Client: A methionine lies exposed on a strand at this site of a MarR-type helix-turn-helix protein from Cupriavidus. How does my 64-residue minibinder meet it?

The target is: MSRTTPPPAAFDGYLTQHLARAHAAVQARLEAALAAEGVQVEHWKVLRVLADAHGHAMGEVAQSLLMHPPTLTKLVDKMIAQGLAMRSPDSADNRRVLLYATDQGLELSARLDALVQAHEDSLVHRLGAAKARQLRTLLSTLDETRGPAPG

The starting binder is: MRELREVYEEVVRRDPLFRESPQGRVARRLREREGPAQLLAFLRAYRENLRAHPEYVERRARRR

Consultant: The binder's third helix covers that residue, Met86, with Phe42 and Tyr46. Its second helix lies against target Tyr100 and Asp103, and its fourth also reaches Asp103. These structures and all the outcomes are computed, so take them as plausible estimates rather than measurements.

Client: What does Y56F do in the fourth helix?

Consultant: Predicted binding is unchanged. Binder Tyr56 hydrogen-bonds to target Asp103 and touches Gln104. Phenylalanine loses that bond but rests against target Gly83 and Gln104, so the hydroxyl seems dispensable. The starting design remains the current lead.

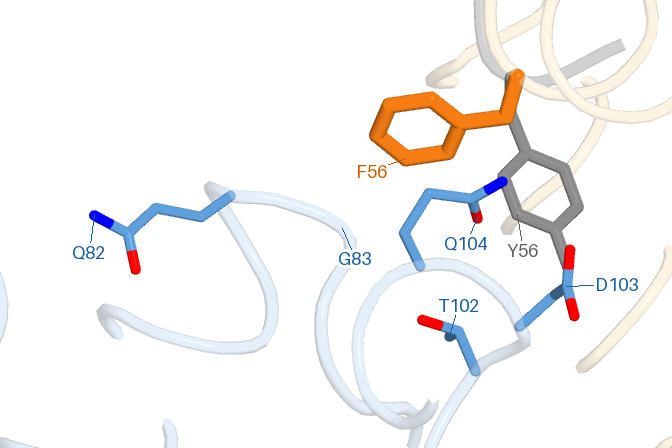
Y56F near target Gly83, Asp103 and Gln104, with the old side chain gray, the new one orange and target residues blue. These views use one predicted model apiece and draw its polar contacts as dashes; the text goes by what most predictions agree on, which may be fewer bonds.

Client: And L30F with A37Q?

Consultant: That pair is expected to hurt greatly. Binder Leu30 and Ala37 only graze target Tyr100 and Ser91, respectively, and the edited design has no reliable placement. Larger side chains may crowd the interface, but neither edit can be blamed separately.

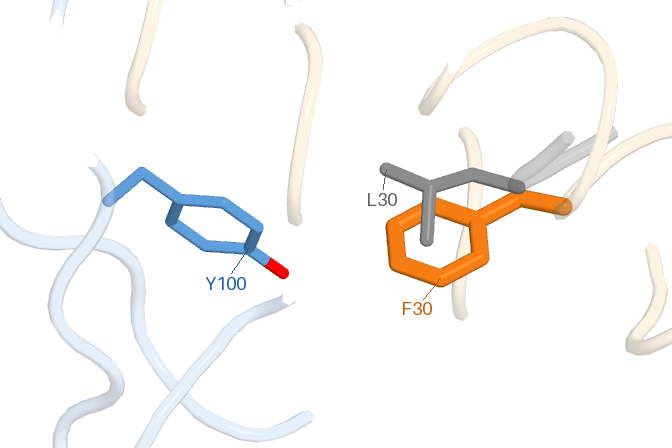
L30F beside target Tyr100.

Client: What about R33E in the second helix?

Consultant: No real change is expected. Neither side chain keeps a contact with the target, which probably explains why reversing the charge matters so little.

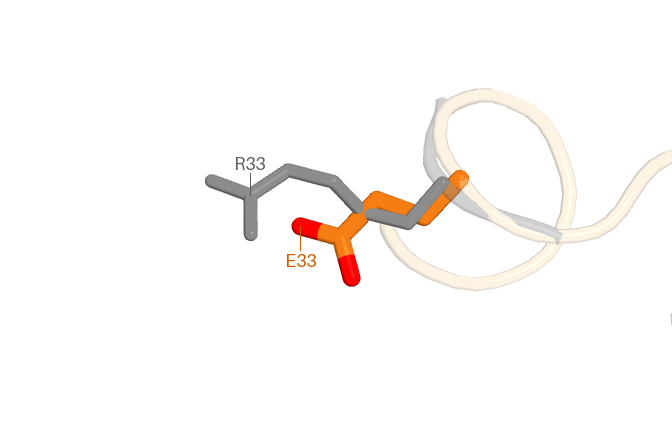
R33E, with no target residue close enough to draw.

Client: How do R29K, A45V and Y56R fare together?

Consultant: They bring a large predicted loss. In the current lead, Arg29 hydrogen-bonds to the backbone of target Ala53, Ala45 sits against target Ser88, and Tyr56 meets target Asp103 and Gln104. The edits disturb three helices at once, and without a dependable bound structure their effects cannot be separated.

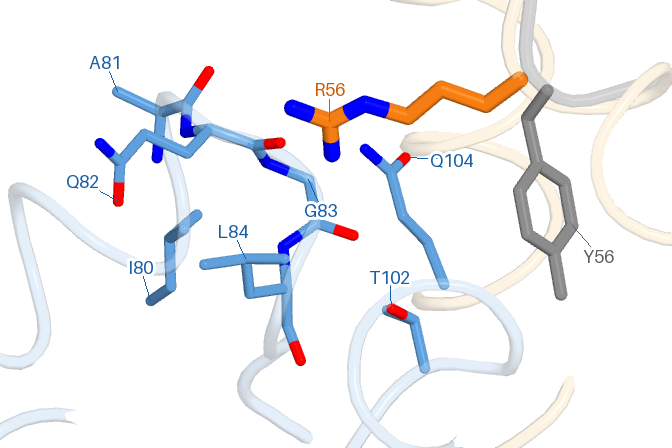
Y56R laid onto the earlier pose, near target Gly83, Thr102 and Gln104.

Client: What of L4A, N49V and Y56F?

Consultant: This design is predicted to bind better and becomes the current lead. Binder Asn49 only brushes the target, whereas valine settles against target Met86 and Thr102, plausibly because a nonpolar group suits methionine. Binder position 4 has no lasting contact either way, and Phe56 again meets target Gly83 and Gln104. Since Y56F alone is neutral, N49V is the likeliest contributor, though no design isolates it.

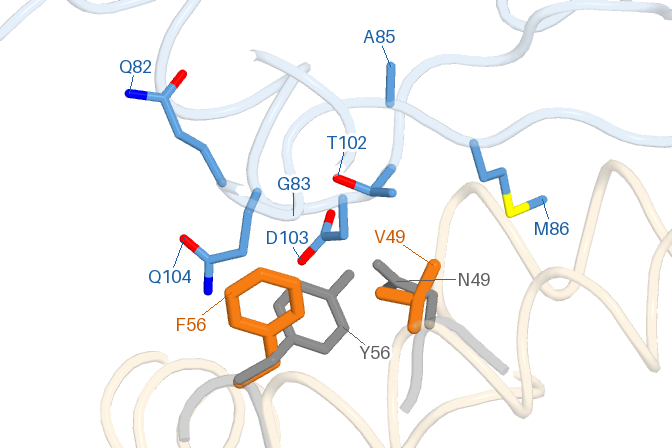
Y56F and N49V near target Gly83, Met86, Thr102 and Gln104.

Client: From there, what do Q23R, V49E and R59I do?

Consultant: Expected affinity stays level, so the edits are not kept. Binder Gln23 hydrogen-bonds to the backbone of target Ala101, while arginine lies against target Met86 instead. Glu49 loses valine's contacts, and Ile59 loses arginine's faint touch on target Gln104 and Glu107. The binder also shifts, bringing its Arg25 onto target Asp103 and its Val26 onto Met86, while its Pro22 leaves target Leu106. The new contacts may offset the lost ones.

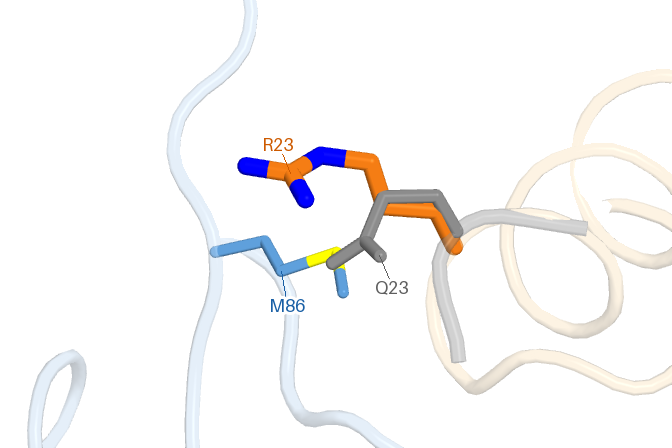
Q23R beside target Met86, with the old binder laid onto the new pose.

Client: And L30Q with A37L?

Consultant: Those are expected to reduce affinity sharply. The light contacts with target Tyr100 and Ser91 give way to an uncertain placement. Glutamine may be too polar beside the ring, or binder position 37 may lack room, since both designs that enlarge it fare badly.

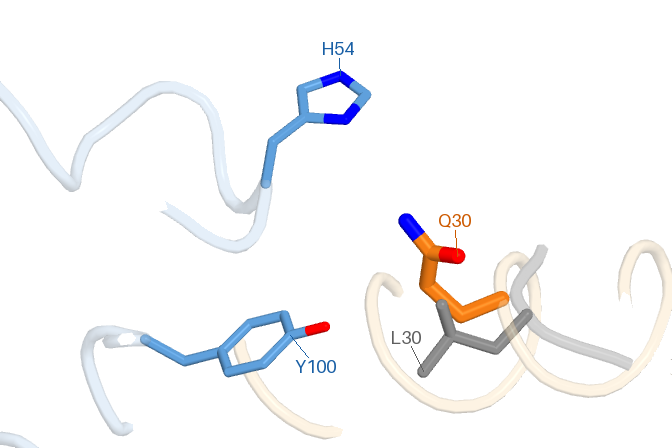
L30Q laid onto the earlier pose, near target His54 and Tyr100.

Client: What happens with Q38Y, Y46M and R63F?

Consultant: The design is predicted to bind far worse, with no trustworthy docking. Binder Gln38 hydrogen-bonds to target Ser88, Ser91 and the backbone of Pro89. Binder Tyr46 covers target Met86, and binder Arg63 forms a salt bridge with target Glu107. Tyrosine probably cannot copy the amide's bonds, and phenylalanine has no charge to pair, but each edit's share is unknown.

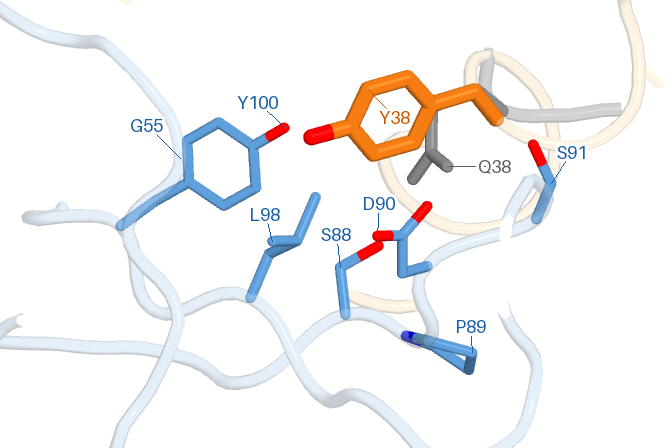
Q38Y laid onto the earlier pose, near target Ser88, Pro89 and Ser91.

Client: How about V26A and L30I?

Consultant: Together they are expected to help, and both pass into the current lead. Binder Val26 presses on target Ala53 and Tyr100, while alanine merely skims Ala53. One turn along the helix, Ile30 now packs against Tyr100, which leucine hardly reaches. Handing that ring from one position to the other may improve the fit, so the credit belongs to the pair.

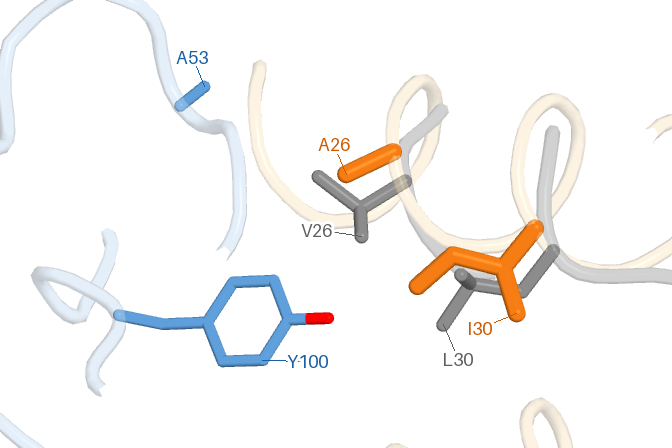
V26A and L30I beside target Ala53 and Tyr100.

Client: What do A41R and A45V give?

Consultant: A large predicted loss. Binder Ala41 lies just by target Ser88 and Pro89, and binder Ala45 touches target Met86. With both enlarged, no convincing complex emerges. I infer that the third helix runs too close to the strand to take this bulk.

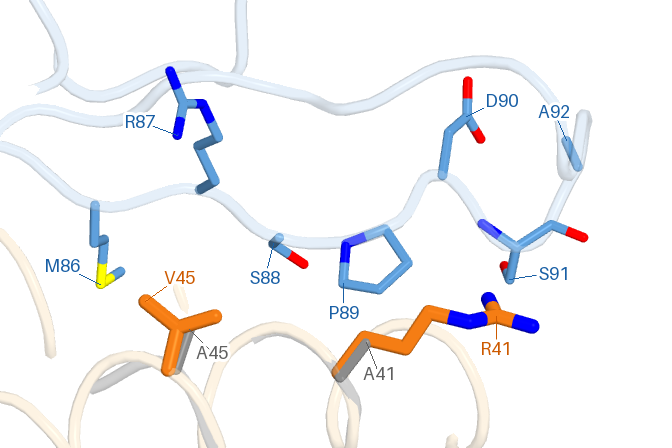
A45V and A41R laid onto the earlier pose, along target Met86, Ser88 and Pro89.

Client: And Q23S alone?

Consultant: It is expected to enhance affinity, and it joins the current lead. Serine gives up glutamine's bond to the backbone of target Ala101 and its packing on Thr102 and Asp103. It keeps its own backbone bond to Asp103 and adds one from its side chain. A short hydroxyl seems well placed to hold that carboxylate near the start of a helix.

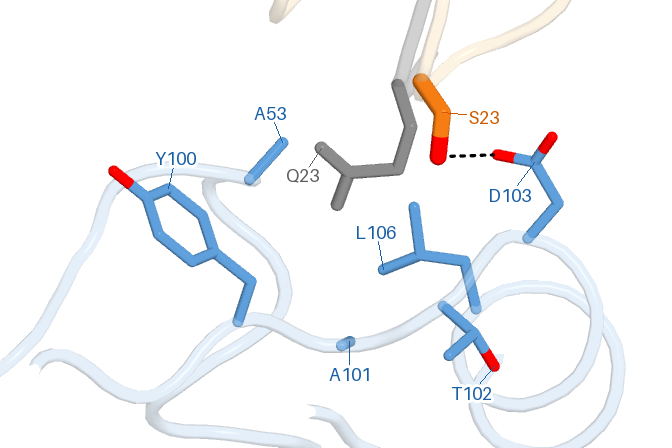
Q23S near target Ala101, Thr102 and Asp103.

Client: What does A45I do?

Consultant: It is expected to hurt. Binder Ala45 touches target Met86 and Ser88, and isoleucine reaches Arg87 as well. A close approach between like charges, binder Asp15 and target Asp103, also disappears. Both changes sound favorable, so the contacts do not explain the result. A branched side chain may be too bulky here, which would also fit the designs carrying A45V.

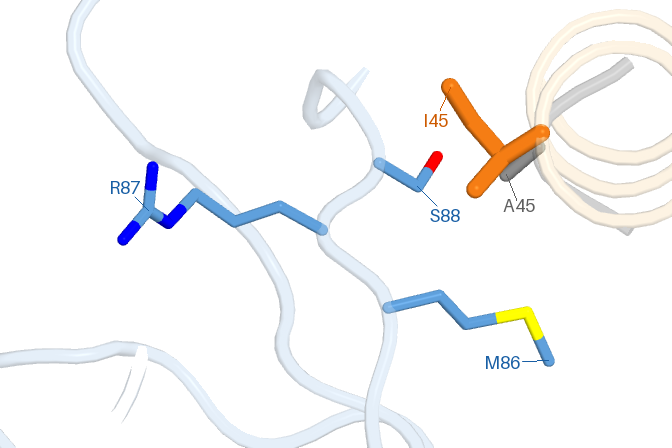
A45I against target Met86, Arg87 and Ser88.

Client: What about F42L, A45V and R63K?

Consultant: Much weaker binding is predicted, and the binder finds no definite position. Its Phe42 spans target Met86 and Tyr100, a surface leucine may cover poorly. Valine again enlarges binder position 45 beside the strand, and lysine keeps Arg63's charge but perhaps not its reach to target Glu107. Any of these could contribute.

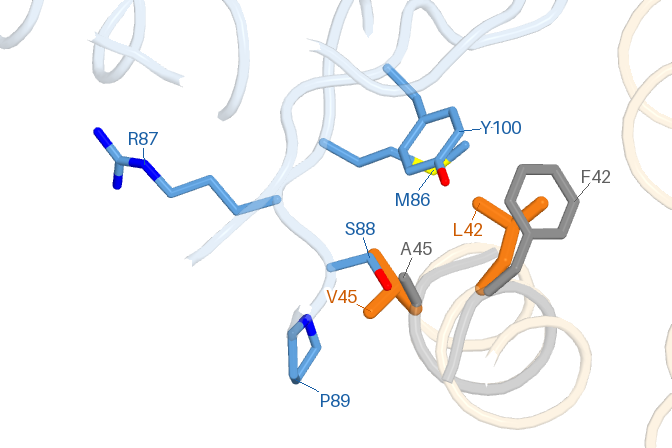
A45V and F42L laid onto the earlier pose, near target Met86, Ser88 and Tyr100.

Client: And R14L in the first helix?

Consultant: The prediction is essentially the same as for the current lead, which stands. Neither arginine nor leucine engages the target steadily there.

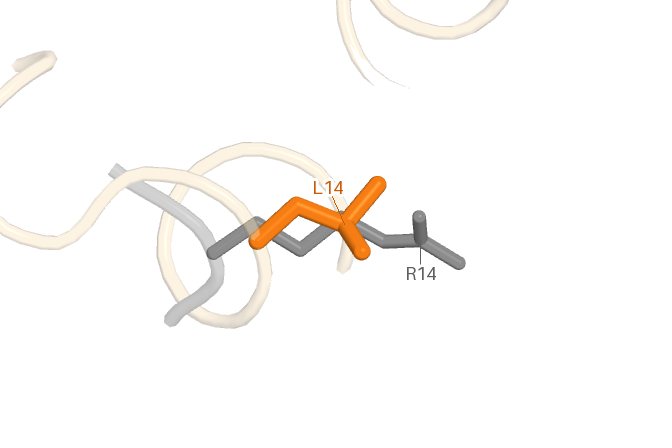
R14L, with no target residue near enough to show.

Client: How does R33E fare on this background?

Consultant: Again it is expected neither to help nor to hurt, and it is left out. Binder position 33 still holds no stable contact with either charge.

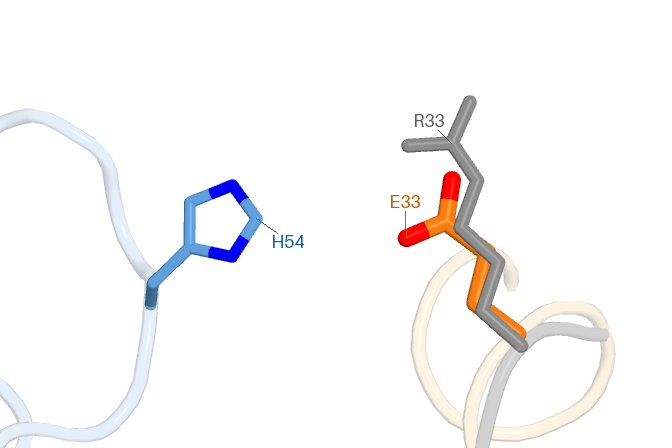
R33E with target His54.

Client: What about E6R with E32R?

Consultant: No gain or loss is predicted. Both binder positions stay out of regular contact before and after, so the added positive charge apparently finds no partner.

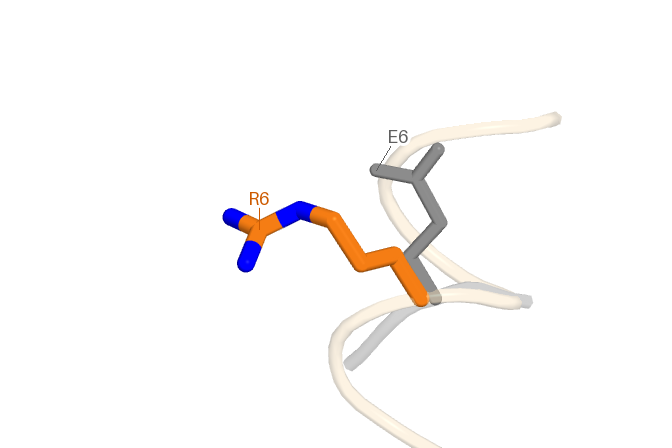
E6R, with no target residue within drawing range.

Client: Which design comes out best overall?

Consultant: The current lead, carrying L4A, Q23S, V26A, L30I, N49V and Y56F. It is predicted to bind far better than the start, and its interface is modelled with confidence.

Its sequence is: MREAREVYEEVVRRDPLFRESPSGRAARRIREREGPAQLLAFLRAYREVLRAHPEFVERRARRR

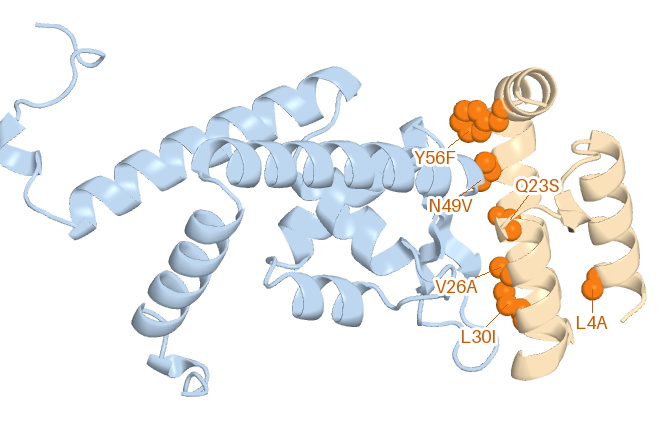
The whole final complex, with the target pale blue, the binder pale orange and side chains that differ from the start as orange spheres.

Client: So what does this target want from a binder?

Consultant: The predictions favor a nonpolar cover for target Met86 and Tyr100, made of aromatic Phe42 and Tyr46 with aliphatic Val49 and Ile30, the last paired with a small Ala26. Around it they favor polar partners. Target Asp103 takes hydrogen bonds from binder Ser21, Ser23 and Tyr46, plus a salt bridge from Arg60, with the short Ser23 the best supported choice. At the edges, binder Gln38 bonds to target Ser88 and Ser91, binder Arg29 and His53 bond to the target's backbone, and binder Arg63 pairs with target Glu107. Binder position 56 accepts either phenylalanine or tyrosine.

They also favor keeping alanine at binder position 45. Enlarging Ala37 or Ala41, or replacing Gln38 or Phe42, looks risky, although that evidence comes only from combined edits. Changing charges at positions that do not touch the target brings no predicted benefit.